# Sequence changes in a minibinder against 4a-hydroxytetrahydrobiopterin dehydratase

The target was 4a-hydroxytetrahydrobiopterin dehydratase from Chytriomycetaceae.

Target sequence: MSAITALATSEKSTILAPLLAAGWKLQPKDSNTPKAKEALTKTFHFSDFNEAFGFMTRVAIAAEKADHHPEWFNVYNRVEVLLTTHDAGNSVSKRDVDLATKMEEFASTQRK

Starting binder sequence: SFVERLIKAVEKLLKEEEIEEEDQQLVNRIKVLIRQIREIEDDDDDDDDDDEVREILVQALINLTKQLFKDDPEILEFLS

All structures and binding outcomes described here were predicted by computation, not measured.

## A60G

The A60G mutant was a far poorer predicted binder than the starting design. A60, in the binder's third helix, had rested against target A17, and with glycine the complex could not be modelled reliably. Removing the methyl group probably cost a close nonpolar contact and made the helix less stable.

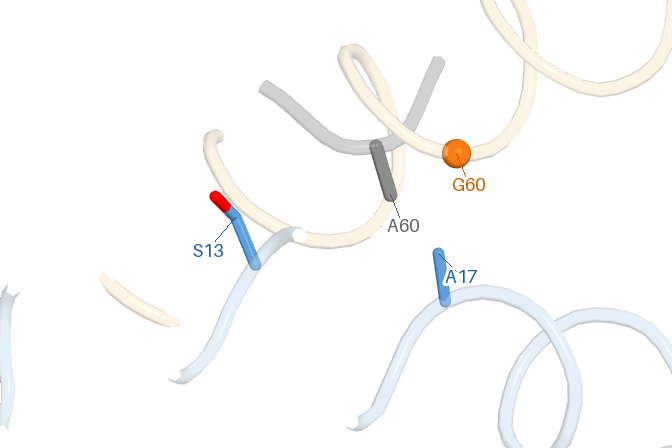
A60G near target S13 and A17, with the old side chain in gray, the new one in orange and target residues in blue. These views use one predicted model apiece and draw its polar contacts as dashes; the text counts only contacts that most of the models share.

## L57W

Predicted affinity fell sharply when L57W was made in the starting design. Binder L57 had made a hydrophobic contact with target L20, whereas the mutant had no well-defined binding mode. The rigid indole ring may have been too large for a space that suited leucine.

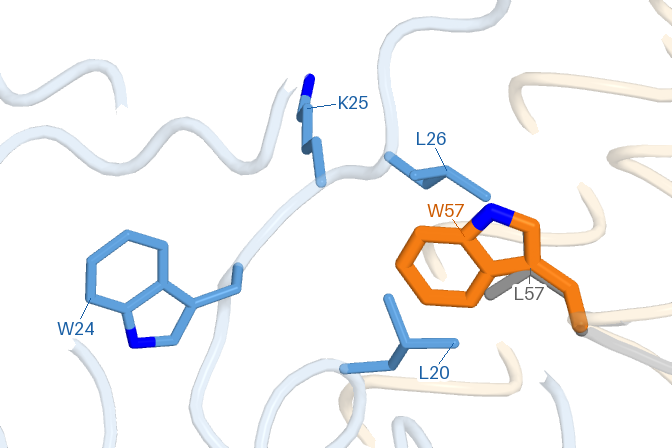
L57W with target L20, W24, K25 and L26.

## E39D+N63Q

With E39D+N63Q, predicted affinity rose, and this mutant became the best design so far. E39, in the binder's second helix, had formed a salt bridge with target K25, but the shorter aspartate made no lasting contact. In the third helix, N63 had grazed target T14, and the longer glutamine reached S13 and A17 as well, though only lightly. That reach may have helped, but the effects of the two changes could not be separated.

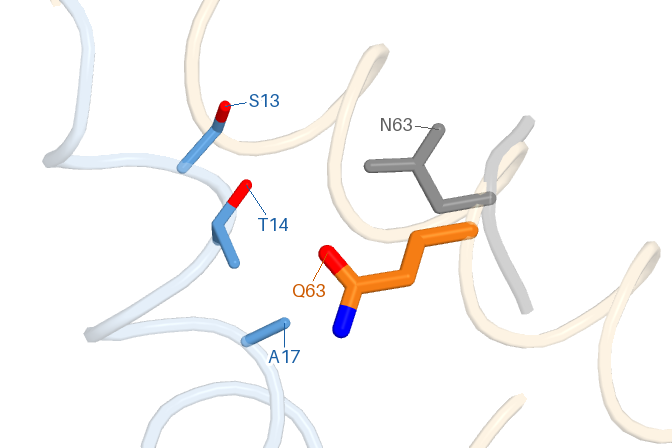
N63Q with target S13, T14 and A17.

## L33Q

Adding L33Q caused a large decrease in predicted affinity, and the change was dropped. L33, in the binder's second helix, had lain against target L20 and A21; the mutant could not be placed on the target with confidence. A polar amide was probably a poor match for these side chains, which offer it no hydrogen bonds in exchange for lost water.

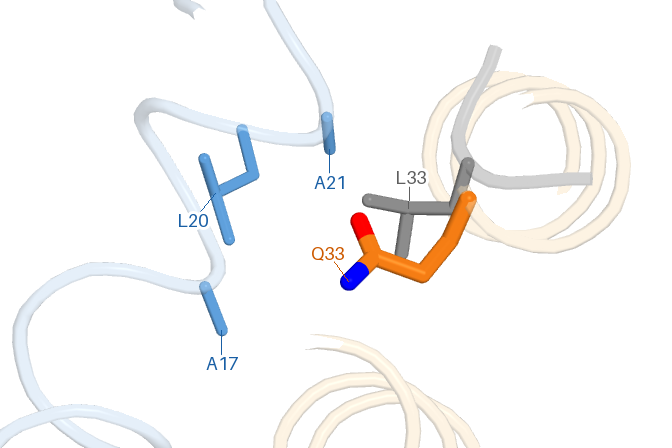
L33Q with target A17, L20 and A21.

## Q59N

Q59N left predicted affinity about the same and was not kept. Binder Q59, in the third helix, had leaned on target S13. Asparagine formed a hydrogen bond to that serine instead, while binder I56 lost its packing against it. The gain and the loss may have offset each other.

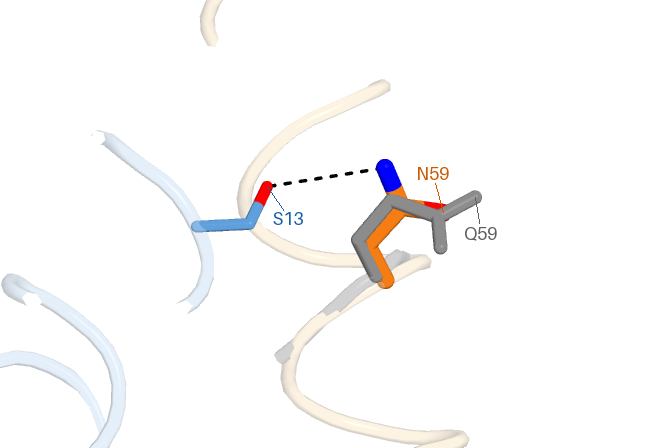
Q59N with target S13.

## E52W+Q59N

The E52W+Q59N mutant was a much poorer predicted binder than the best design so far. Binder E52, in the third helix, had formed a salt bridge with target K12 while lying near the like charge of target E38. No dependable complex emerged for the mutant. Because Q59N alone had been neutral, the likelier cause was the tryptophan, which added bulk and removed the charge.

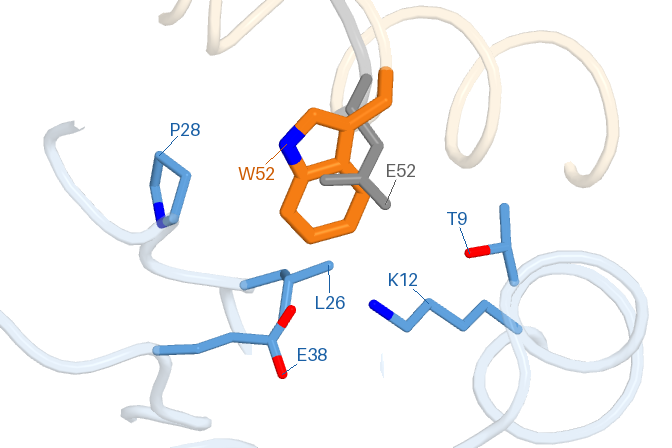
E52W with target T9, K12, L26, P28 and E38.

## L57W in the E39D+N63Q background

L57W, now made in the design carrying E39D+N63Q, again lowered predicted affinity greatly. As before, replacing the leucine that met target L20 left the binder's position uncertain, consistent with too little room for tryptophan in either background.

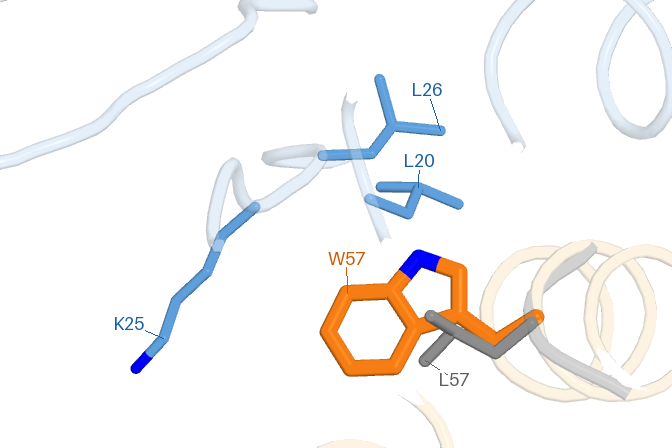
L57W with target L20, K25 and L26.

## L64V

Predicted affinity decreased steeply with L64V, which was discarded. L64, in the binder's third helix, had only brushed target A17 and A21, yet the mutant had no reliable bound arrangement. Such light contacts did not explain so large a loss. Valine is shorter and less favorable in helices, so it may have weakened the binder's own fold.

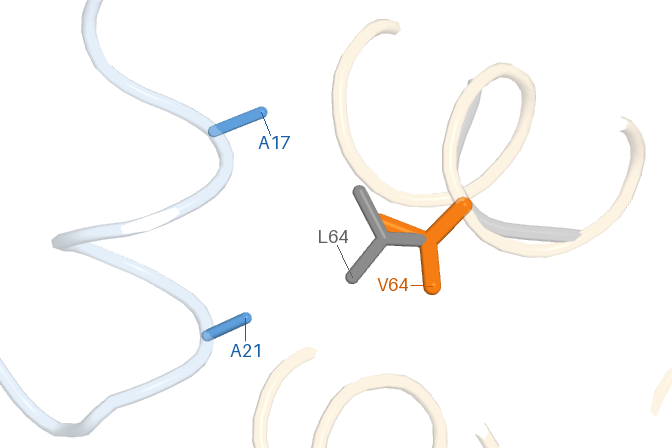
L64V laid onto the earlier design's pose, with target A17 and A21.

## R29Q

The R29Q mutant was a better predicted binder and became the best design so far, retaining E39D+N63Q. At this position in the binder's second helix, arginine and glutamine both lay against target A21, so the contacts did not account for the gain. A smaller, uncharged side chain may have been easier to accommodate beside the nonpolar alanine.

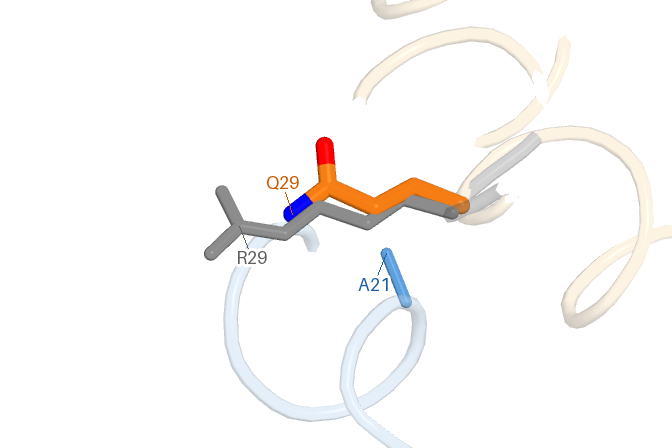
R29Q with target A21.

## I56P

I56P produced a large fall in predicted affinity and was not retained. Binder I56 had sat against target K12 and S13, and with proline no binding mode could be assigned confidently. Proline lacks the backbone amide hydrogen needed within a helix, and it probably distorted the third helix where it met the target.

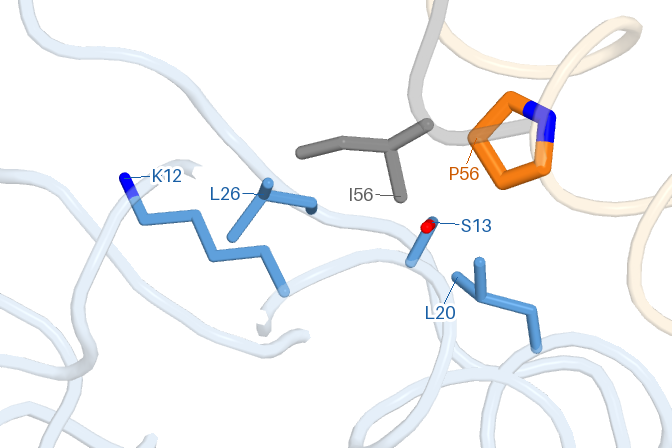
I56P with target K12, S13, L20 and L26.

## I56V

Predicted affinity was essentially unchanged by I56V, so isoleucine stayed. Valine preserved the contacts with target K12 and S13 and also met target L26. The position appeared to tolerate a smaller branched hydrophobic residue that left the backbone's hydrogen bonding intact.

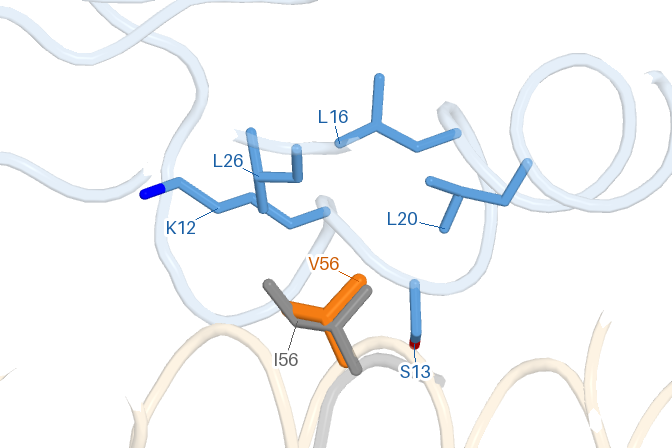
I56V with target K12, S13, L16, L20 and L26.

## Q29L+Q36L

Q29L+Q36L gave a far poorer predicted binder, and neither change was kept. In the binder's second helix, Q29 had contacted target A21, and Q36 had hydrogen-bonded to the backbone of target L20 and W24. The mutant's placement was unresolved. A leucine side chain cannot make those bonds, which made Q36L a plausible cause, although neither change was tested alone.

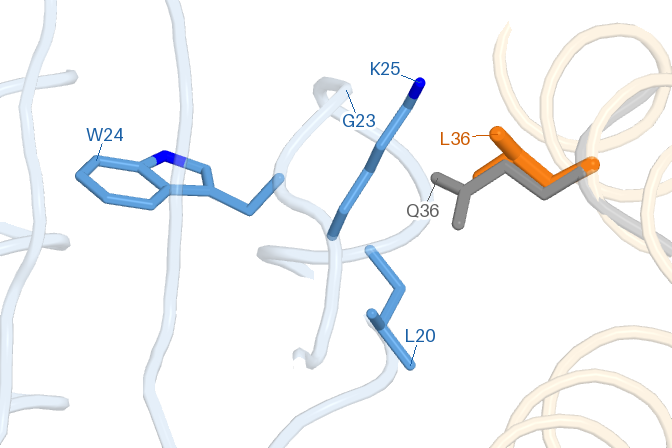
Q36L laid onto the earlier design's pose, with target L20, G23, W24 and K25.

## Q59G

Predicted affinity increased with Q59G, which joined R29Q+E39D+N63Q in the best design so far. Glutamine had rested on target S13, whereas glycine only skimmed it, and binder I56 exchanged its packing against S13 for a backbone hydrogen bond. Removing the side chain may have let the serine approach the helix backbone in a way that shortening it to asparagine had not.

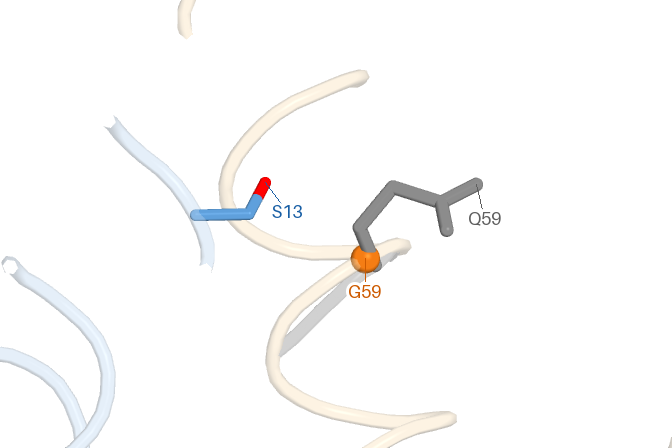
Q59G with target S13.

## E52L+Q63T

With E52L+Q63T, predicted affinity fell, and the pair was set aside. Leucine lost the salt bridge to target K12 and found no stable partner, while threonine kept only a faint contact with target T14. Nearby, target L26 was met by binder I56 instead of V53, and binder L64 settled against target A17. The lost charge pair may have outweighed this repacking, but Q63T could also have contributed.

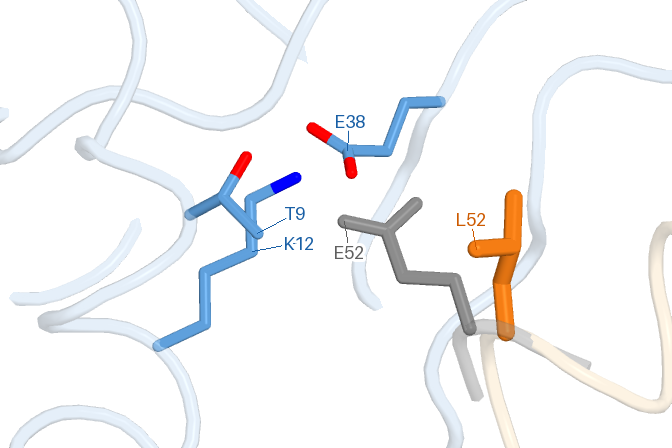
E52L with target T9, K12 and E38.

## E52D+Q63P

The E52D+Q63P mutant was a poorer predicted binder than the best design so far. Neither new residue contacted the target consistently. Aspartate kept the negative charge but was apparently too short to hold target K12. Proline gave up the light contacts with target S13, T14 and A17 and may have strained the helix, so either change could have been responsible.

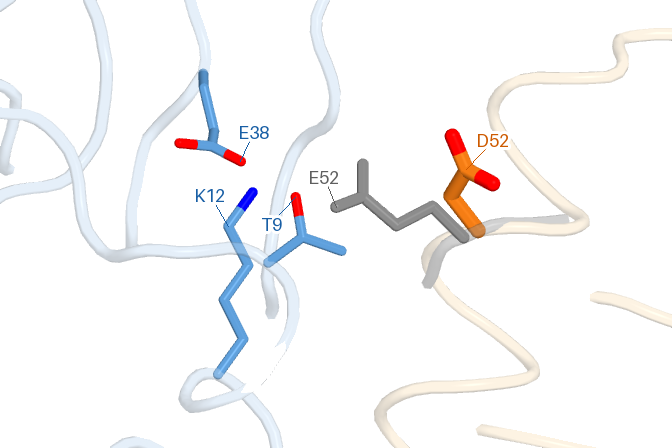
E52D with target T9, K12 and E38.

## Q29W

Q29W lowered predicted affinity sharply, and glutamine was retained. Tryptophan lay against target A21 as glutamine had, so no lost contact explained the result. Taken with the gain from R29Q, it suggested that large side chains were unfavorable here.

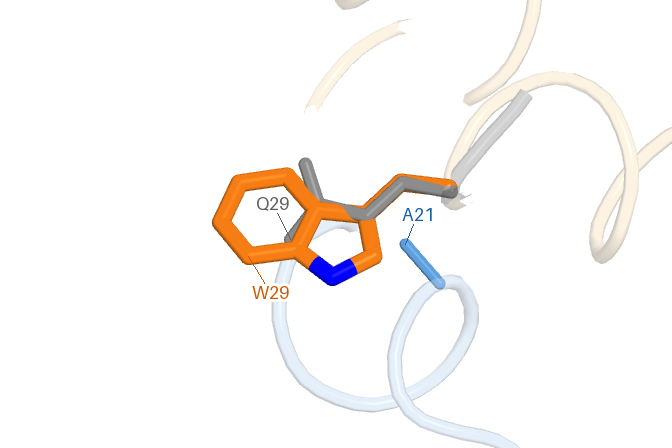
Q29W with target A21.

## E52W

As a single change to the best design so far, E52W gave a much poorer predicted binder. The indole lay against target L26, P28 and E38, but the salt bridge to target K12 was gone. New packing and relief from the like charge of E38 apparently did not make up for that loss or for the added bulk.

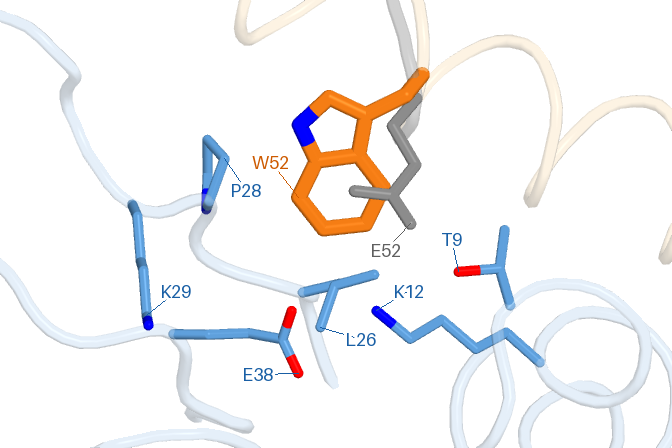
E52W with target T9, K12, L26, P28, K29 and E38.

## L33I+E52D

Predicted affinity decreased with L33I+E52D, and the pair was not kept. Isoleucine preserved the contacts with target L20 and A21, and binder Q63 gained a hydrogen bond to target T14, but aspartate again failed to engage target K12. The missing salt bridge was the simplest explanation, although a cost from isoleucine's different shape could not be excluded.

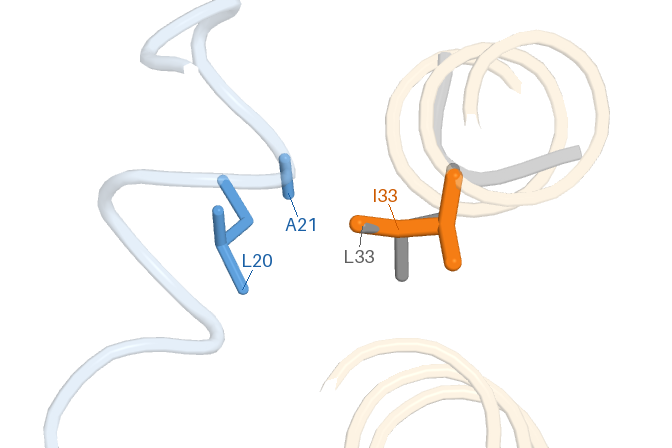
L33I with target L20 and A21.

## R29Q+E39D+Q59G+N63Q

The best design overall carried R29Q+E39D+Q59G+N63Q. It was a far better predicted binder than the starting design, and its interface was modelled with confidence.

Final binder sequence: SFVERLIKAVEKLLKEEEIEEEDQQLVNQIKVLIRQIRDIEDDDDDDDDDDEVREILVGALIQLTKQLFKDDPEILEFLS

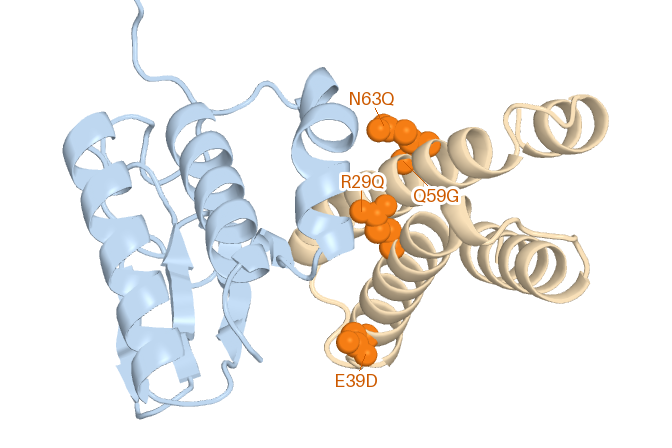
The final complex, with the target in pale blue, the binder in pale orange and side chains that differ from the start as orange spheres.

## What the predictions favored

The predictions favored small to medium aliphatic side chains, presented by the binder's second and third helices, against the nonpolar target residues A17, L20, A21, L26 and P28. Binder V32, L33, V53, L57 and A60 supplied this surface, and either isoleucine or valine served at position 56. Leucine was strongly preferred to valine at binder position 64 despite its marginal contact.

The favored polar contacts appeared to depend on reach as well as chemistry. Glutamate at binder position 52 paired with target K12, and every mutant that replaced it had lower predicted affinity, although only tryptophan was tested alone. Binder Q36 bonded to the backbone of target L20 and W24, and binder D49, which was never varied, to that of target S31. The salt bridge to target K25 was dispensable, at least alongside N63Q. Glutamine was the best residue tried at binder position 29, facing target A21, and glycine at position 59, facing target S13.

In the binder, the predictions disfavored tryptophan at positions 29, 52 and 57, glutamine at 33, proline at 56 and glycine at 60. The opposite effects of glycine at positions 59 and 60 suggested that a binder should leave room beside target S13 while keeping nonpolar contact with target A17.